User: The target is a bacterial SCP2 domain-containing protein, with this sequence: MSDLNNDIEEVIKNLKLADRKSLNNIYLQLIDEQNENIFINLDTGESIKELLHNTHSLIIKMSIQTFNELKNNEKHPEDLMFEEKIKISGDLKLLQ

The starting binder is a nanobody: QVQLVESGGGLVQPGGSLRLSCAASGFTFSRYWMNWYRQVPGQGLEWVTSISYGGTTFYADSVKGRFTVSRDNPKSTVSLQMNSLKPEDTGVYYCMAFRLFDPPDEHWGQGTQVTVSS

Computed backbone of the complex, before any changes:
């Protein structure tokens, strides 16, 4: 398995999030082929299997396949969003 | 000139319905993620709902099942159907257009008042 922290940093860079002041309450939700969820805190790199209900957050959702496409810079993230392969829910002001 | 204009707010009894509309002009509407926020008295801005470029919808837990967001790209409008309204839904509702890339961009409307009271 590749180093997940390095992979997350590459995806943050390719999502154009690397120069934000803070990624507090921004989570990456990864869905594997068995429809299992992993939530990754983008500020700390910590992973959890469930995000608490009613957490004030922004969630960036994608499959493992889409995560790998971003990591490897195979597609532009705007194209992936238009294709609905990257979905964003929650408070977009957290990206400020 | 970028403009977002909300309409459809008003006074309604608990359990009632309202339909908000947001008319957009001055930008390429179909390339923006559209959002509704509300300012509840005594609280900060609260995210209510979002609708993606392709029509995928997202809702805050407090409104899920009661509110429905939709967009009409040819008419450059986004609408919010609010059913089963509660006093805690009272607030000023803002339409917001968001684009993350090339360049990032954010536009806000002036707001429309919704009051849910007996």
């Amino acid at each position: 398995m590749s180093d997940l922290n390095n992979d997350i940093e590459e995806v943050i860079k390719n999502l154009k999030l690397a120069d934000r002041k803070s990624l507090n309450n921004i989570y990456l939700q990864l869905i594997d082929e068995q429809n299992e969820n992993i939530f990754i805190n983008l500020d700390t790199g910590e992973s959890i299997k469930e995000l608490l209900h009613n957490t004030h957050s922004l969630i960036i959702k994608m499959s493992i396949q889409t995560f790998n496409e971003l990591k490897n810079n195979e597609k532009h993230p705007e194209d992936l969003m238009f294709e609905e392969k990257i979905k964003i829910s929650g408070d977009l002001k957290l990206l400020q | 000139q970028v403009q977002l204009v909300e309409s459809g707010g008003g006074l309604v009894q608990p359990g009632g319905s309202l339909r908000l509309s947001c008319a957009a002009s001055g930008f390429t509407f179909s390339r923006y993620w559209m959002n509704w926020y509300r300012q509840v008295p005594g609280q900060g801005l609260e995210w209510v709902t979002s609708i993606s470029y392709g029509g995928t919808t997202f809702y805050a837990d407090s409104v899920k099942g009661r509110f429905t967001v939709s967009r009409d790209n040819p008419k450059s409008t986004v609408s919010l159907q609010m059913n089963s309204l509660k006093p805690e839904d009272t607030g000023v509702y803002y339409c917001m257009a968001f684009r993350l890339f090339d360049p990032p961009d954010e536009h806000w409307g002036q707001g429309t008042q919704v009051t849910v009271s007996s």

How does it sit?

Expert: All structures and binding effects here are computed, not measured. Numbering is sequential along each chain, not an antibody scheme.

The nanobody uses both loops and framework. Trp33 in CDR1 lies against the target's Met81 and Ile88. In CDR2, Ser52 hydrogen-bonds to the target's Glu84, while Phe58 covers the target strand from Lys87 to Ser89. CDR3 reaches the target's helical Glu78, Leu92 and Leu95. From the framework, Tyr37, Trp47 and Trp108 meet the target stretch from Gly90 to Lys93.

User: Taking that as the working design, what does Y53F do?

Expert: Tyr53 in CDR2 rests on the target's Met81 and Phe82. With its hydroxyl removed, the candidate ranks about the same. Phenylalanine keeps both contacts, suggesting the hydroxyl adds little against these nonpolar partners. The working design stays.

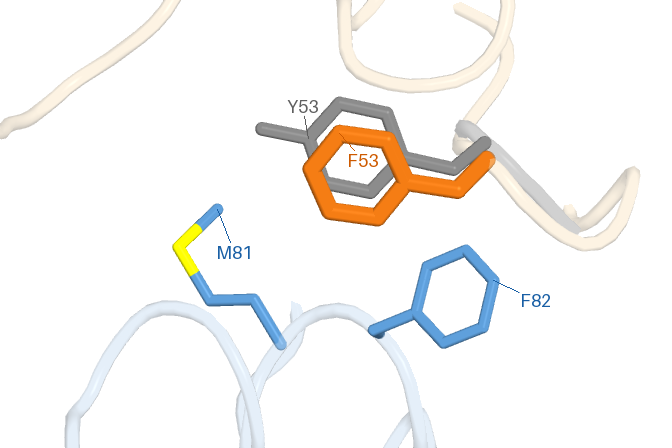
Y53F beside the target's Met81 and Phe82, with the old side chain gray, the new one orange and target residues blue. Each close-up shows one of several predicted models, with close polar atoms joined by dashes; the text goes by what most predictions agree on, which may be fewer bonds.

User: What about Y53N/F58M?

Expert: This replaces both the ring against the target's Met81 and Phe82 and the ring over its Lys87, Ile88 and Ser89. The candidate ranks far worse and has no reliable pose. Lost aromatic packing may be responsible, but neither change can be blamed individually.

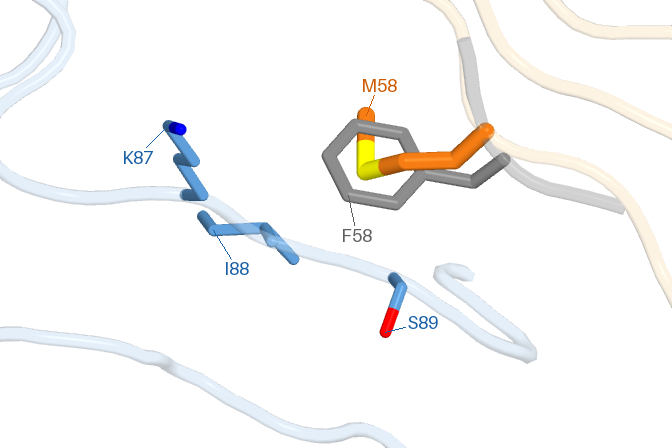
F58M with the target's Lys87, Ile88 and Ser89.

User: And Y53P/F98E?

Expert: Alongside Tyr53, this changes Phe98 in CDR3, which nestles against the target's Leu92 and Leu95. The modelled interaction gets far weaker, and the placement becomes uncertain. Proline could distort CDR2, and glutamate would bring a charge to a greasy patch. Either might be enough.

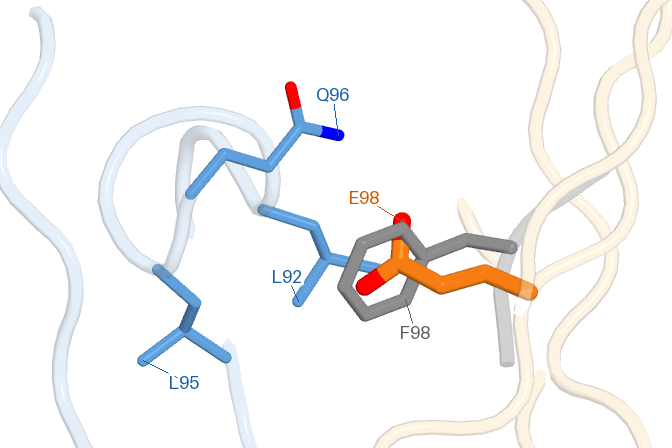
F98E near the target's Leu92, Leu95 and Gln96.

User: Suppose only that phenylalanine changes, with F98L.

Expert: The side chain facing the target's Leu92 and Leu95 stays hydrophobic but becomes smaller. This is expected to be a far weaker binder, with no dependable pose. Hydrophobicity alone seems insufficient here, and the ring's size or flat shape probably matters.

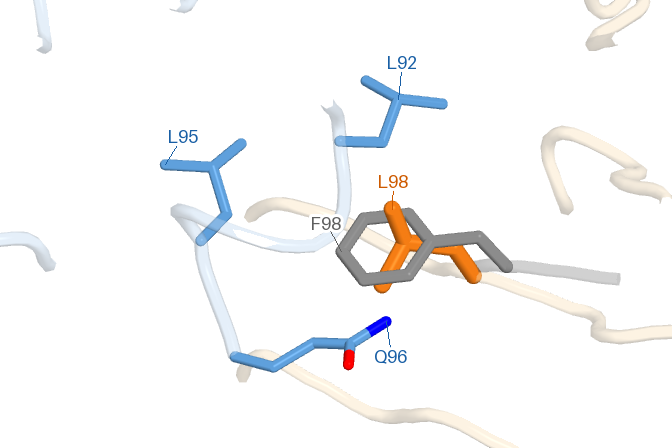
F98L alongside the target's Leu92, Leu95 and Gln96.

User: How does R31K fare?

Expert: Arg31 in CDR1 only grazes the target's Glu78 and Phe82, and lysine preserves its charge. The candidate ranks far worse and cannot be placed with confidence. Such light contacts don't explain so large a loss.

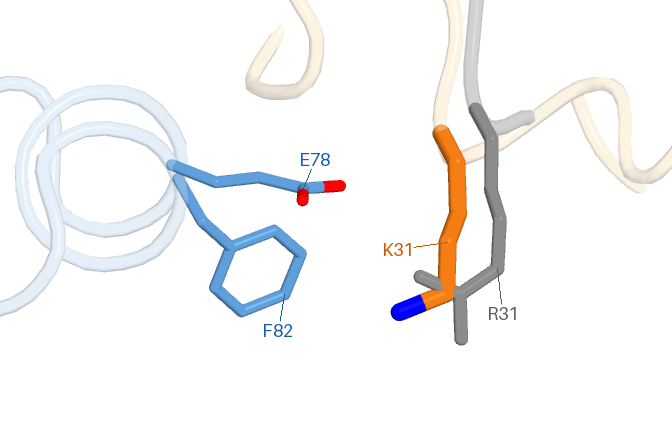
R31K near the target's Glu78 and Phe82.

User: In CDR3, Phe101 touches the target's Leu15, Lys16, Pro77, Glu78 and Met81. What happens with F101L?

Expert: The modelled interaction gets stronger, and this becomes the working design. Leu101 touches only Glu78, while the binder's Leu100 now settles against the target's Pro77. The binder's Asp102 no longer sits near the like-charged Glu78, although its Glu106 loses a salt bridge to the target's Lys93. The smaller side chain may let the loop rearrange and relieve repulsion.

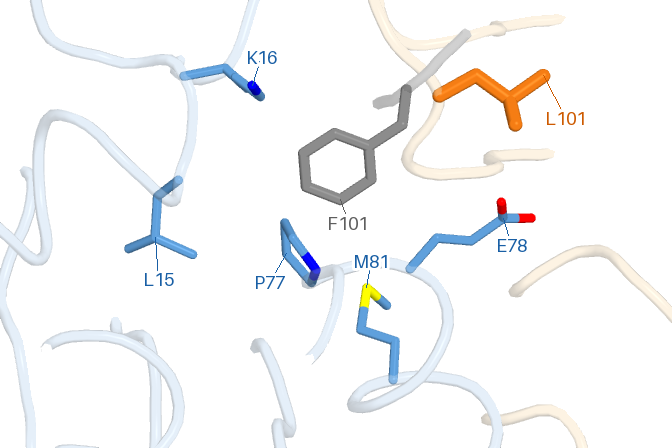
F101L among the target's Leu15, Lys16, Pro77, Glu78 and Met81.

User: What about its neighbor, with L100I?

Expert: Leu100 lies against the target's Pro77 and Met81. The isoleucine candidate ranks worse and is set aside. It keeps Met81 but trades Pro77 for Glu78, and the binder's Trp47 gains a hydrogen bond to the target's Gly90 backbone. Branching nearer the main chain may fit this spot less well.

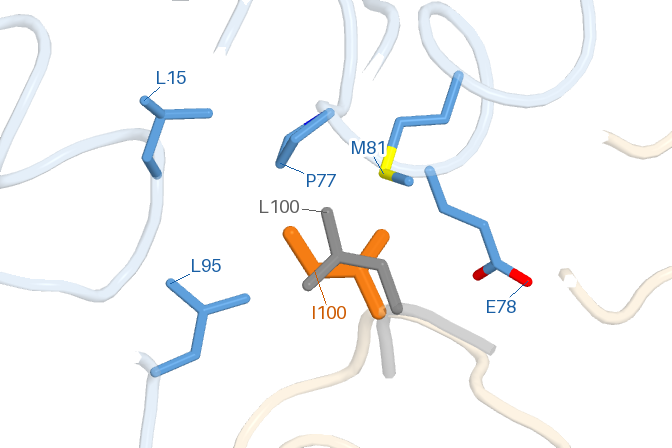
L100I with the target's Pro77, Glu78 and Met81.

User: What does D102E/E106R do?

Expert: Both are in CDR3, where Asp102 leans on the target's Lys16 and Glu106 skims its Lys93 and Gln96. The pair is expected to make a weaker binder. Glu102 does form a salt bridge with Lys16, and Arg106 hydrogen-bonds to the target's Leu92 backbone, but the binder's Met96 loses its contact with Leu92. That loss, or a positive charge near Lys93, may outweigh the new bonds.

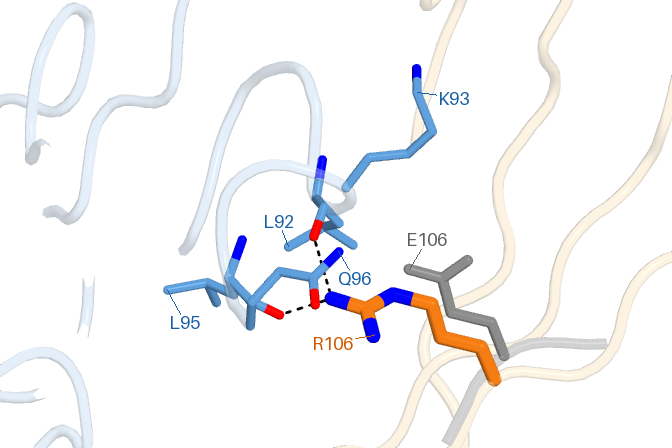
E106R beside the target's Leu92, Lys93, Leu95 and Gln96.

User: And R31F/S52R?

Expert: In the working design, Arg31 rests on the target's Phe82, and Ser52 hydrogen-bonds to its Glu84. The candidate ranks far worse, with no trustworthy pose. Arginine might complement Glu84 in charge yet be too bulky for serine's place, though the loss of Arg31 could equally be responsible.

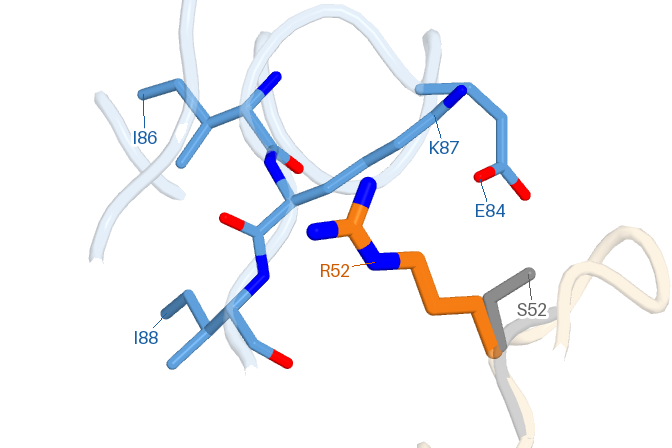
S52R laid onto the earlier design's pose, near the target's Glu84, Ile86, Lys87 and Ile88.

User: Leu100 still contacts the target's Pro77 and Met81. How about L100Y?

Expert: The ranking is essentially unchanged, so leucine stays. Tyrosine keeps those partners, also reaches the target's Glu78, Ile88 and Leu95, and hydrogen-bonds to its Leu15 backbone. The binder's Phe98 picks up Met81 too. There appears to be room for a ring, but the extra contacts bring no net gain here.

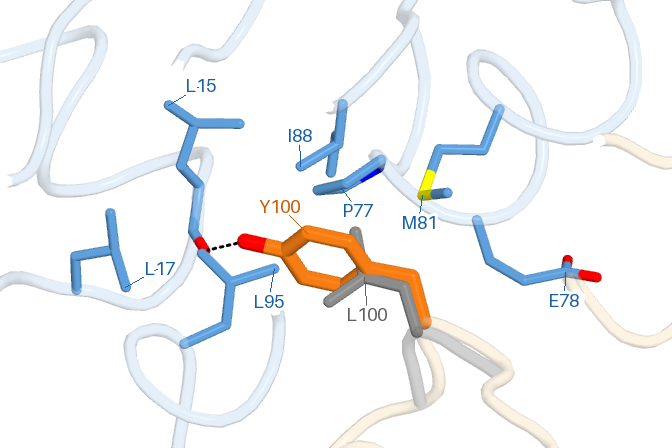
L100Y among the target's Leu15, Pro77, Glu78, Met81, Ile88 and Leu95.

User: And L100P, in the same spot against Pro77 and Met81?

Expert: The modelled interaction gets far weaker, leaving the pose unresolved. Proline has little reach and restricts the backbone, so it may both give up packing and bend CDR3 out of shape.

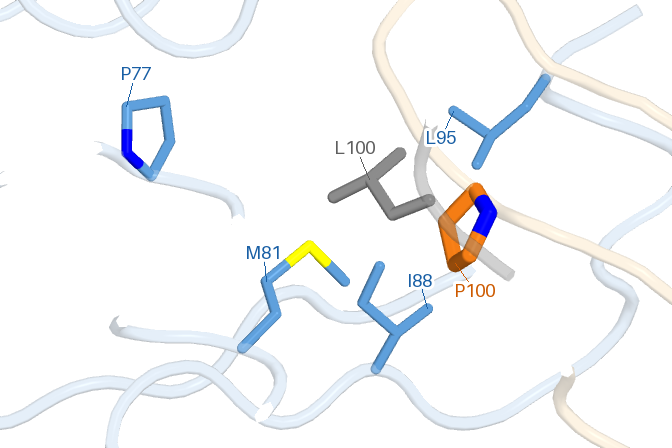
L100P near the target's Pro77, Met81, Ile88 and Leu95.

User: What happens with E106Y?

Expert: Glu106 makes only glancing contact with the target's Lys93 and Gln96. The candidate is expected to be a stronger binder and becomes the working design. Tyr106 lies against the target's Leu92 and Gln96 and hydrogen-bonds to the Leu92 backbone, while the binder's Phe98 gains contact with the target's Met81. Arginine made that backbone bond too, in a pair that ranked worse, so the ring's packing may be the useful part.

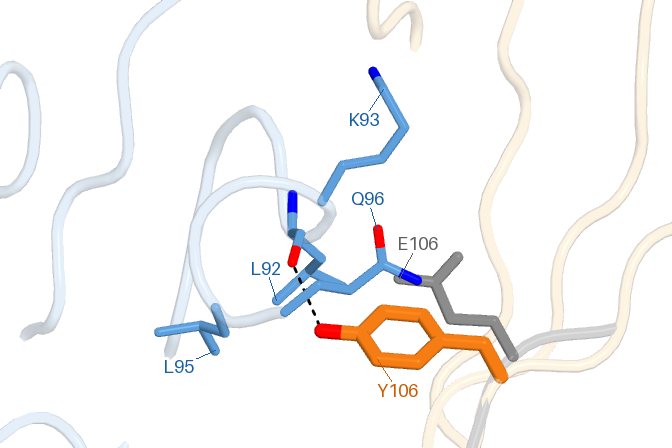
E106Y with the target's Leu92, Lys93, Leu95 and Gln96.

User: What about P104R/Y106K?

Expert: Pro104 in CDR3 just brushes the target's Leu95, and Tyr106 holds its Leu92 and Gln96. This candidate ranks far worse, and no convincing pose emerges. It removes the ring, frees a constrained backbone and adds positive charges near the target's Lys93, any of which could contribute.

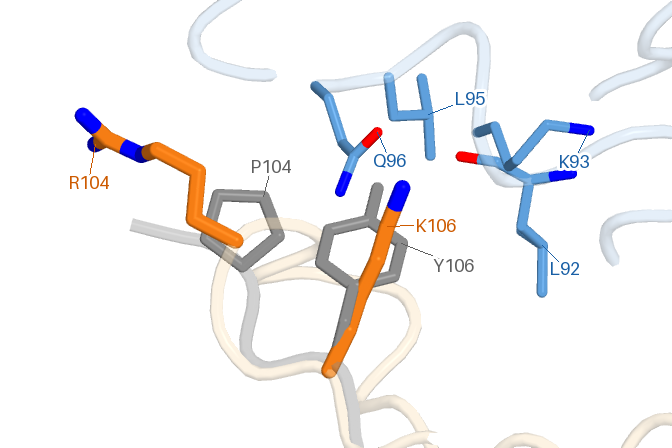
Y106K and P104R laid onto the earlier design's pose, beside the target's Leu92, Lys93, Leu95 and Gln96.

User: Back in CDR1, what does R31S do?

Expert: By now Arg31 forms a salt bridge with the target's Glu78 as well as resting on its Phe82. With serine, the modelled interaction gets weaker. The bridge disappears and Phe82 is hardly reached. New hydrogen bonds from the binder's Trp47 and Thr56, to the target's Gly90 backbone and Glu84 respectively, apparently fail to compensate.

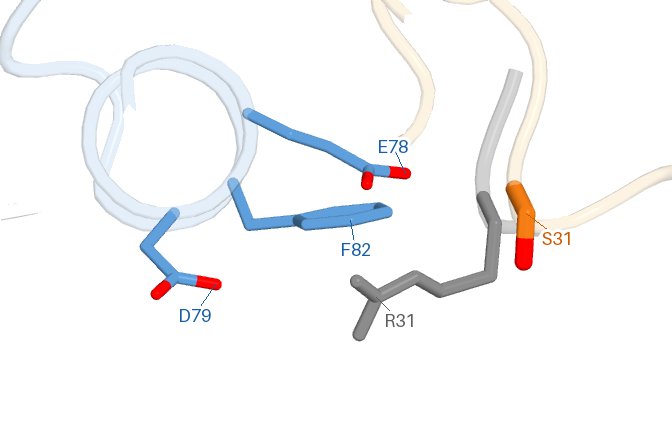
R31S near the target's Glu78, Asp79 and Phe82.

User: Arg99 in CDR3 also lies against the target's Glu78 and forms a salt bridge with it. How does R99H fare?

Expert: It ranks far worse. Histidine still touches Glu78 but, being shorter and mostly uncharged, makes no bridge. In the framework, Tyr37 loses its hold on the target's Asp91 and Lys93, and Trp47 loses Asp91. This suggests the bridge helps position the whole nanobody.

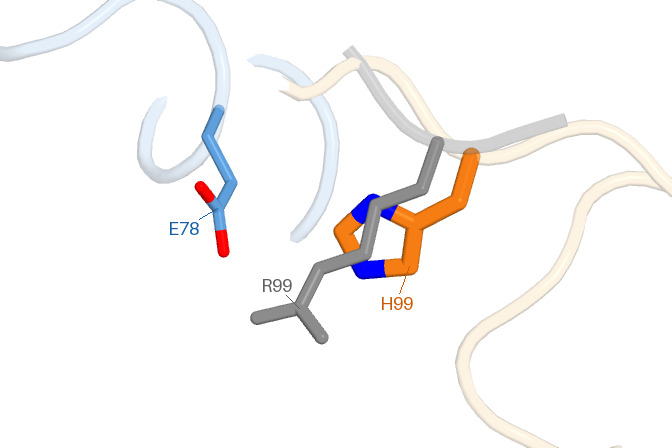
R99H beside the target's Glu78.

User: And R31G?

Expert: This removes the side chain that meets the target's Glu78 and Phe82. A weaker binder is expected, so Arg31 stays. Glycine makes no lasting target contact, although the binder's Thr56 again bonds to the target's Glu84. With the serine and lysine results, this points to arginine's particular reach and shape, beyond charge alone. It doesn't explain why lysine, in an earlier design, cost more.

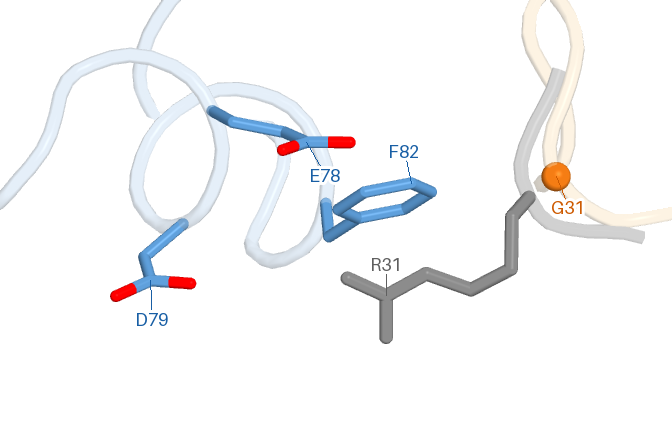
R31G with the target's Glu78, Asp79 and Phe82.

User: What does Y53S/L100Y do?

Expert: Tyr53 sits on the target's Met81 and Phe82, and Leu100 on its Pro77 and Met81. The candidate ranks better and takes over as the working design.

Ser53 retains only Phe82. Tyr100 spreads across the target's Leu15, Pro77, Glu78, Met81, Ile88 and Leu95 and hydrogen-bonds to the Leu15 backbone. The binder's Thr56 gains its bond to the target's Glu84, while its Glu46 leaves the target's Thr55.

Shrinking one side chain near Met81 may let the other settle better. But L100Y alone was neutral before E106Y arrived, and Y53S never appears alone, so neither can take the credit.

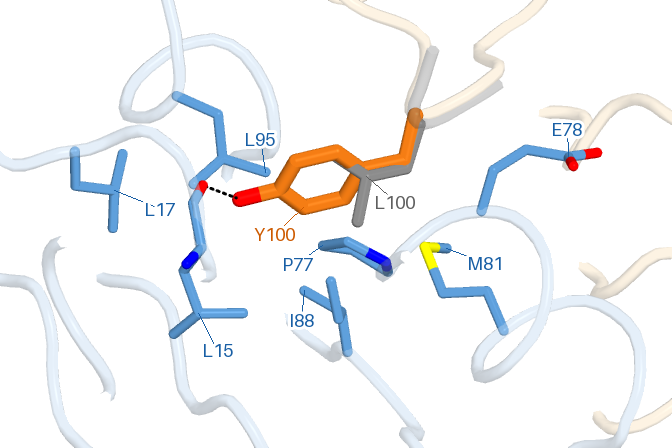
L100Y surrounded by the target's Leu15, Pro77, Glu78, Met81, Ile88 and Leu95.

User: How about S30K?

Expert: Ser30 in CDR1 is only just within reach of the target's Phe82. The modelled interaction holds about steady, and the change is not kept. Lysine makes the same marginal contact, probably because this position lies at the rim of the interface.

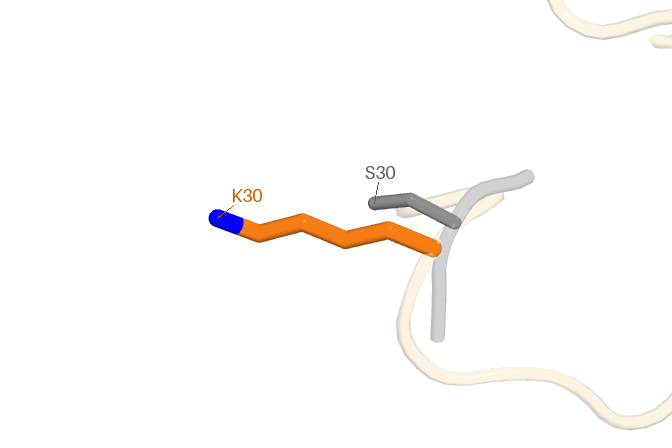
S30K, with no target residue close enough to be drawn.

User: Which design comes out best overall?

Expert: The one carrying Y53S/L100Y/F101L/E106Y. It ranks far better than the start, and its interface is predicted with confidence.

Its sequence is: QVQLVESGGGLVQPGGSLRLSCAASGFTFSRYWMNWYRQVPGQGLEWVTSISSGGTTFYADSVKGRFTVSRDNPKSTVSLQMNSLKPEDTGVYYCMAFRYLDPPDYHWGQGTQVTVSS

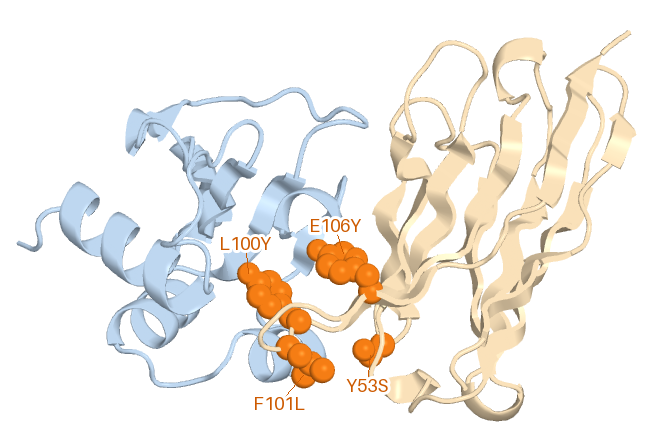
The whole final complex, with the target pale blue, the binder pale orange and side chains that differ from the start as orange spheres.

User: What does this target want from a binder?

Expert: The predictions favor aromatic cover of its nonpolar surface: the binder's Phe98 against Met81, Leu92 and Leu95, and Tyr106 against Leu92 and Gln96. Position 100 accepts leucine or tyrosine, with tyrosine favored in combination with Ser53, while position 101 prefers leucine to phenylalanine. They also favor arginines at 31 and 99, both pairing with the target's Glu78.

The binder's Ser52 and Thr56 offer small hydroxyl side chains to the target's Glu84. Its Trp33, Tyr37, Trp47, Phe58 and Trp108 support the rest of the modelled interface, though none of these positions is changed alone.

The predictions argue against replacing either arginine, even Arg31 with lysine, against shrinking Phe98, and against isoleucine or proline at 100. Bulk at 52 and positive charge at 106 are suspect, but only from paired changes. Extra contacts alone are no guarantee of a stronger predicted interaction, since how the loops fit together seems to matter as much.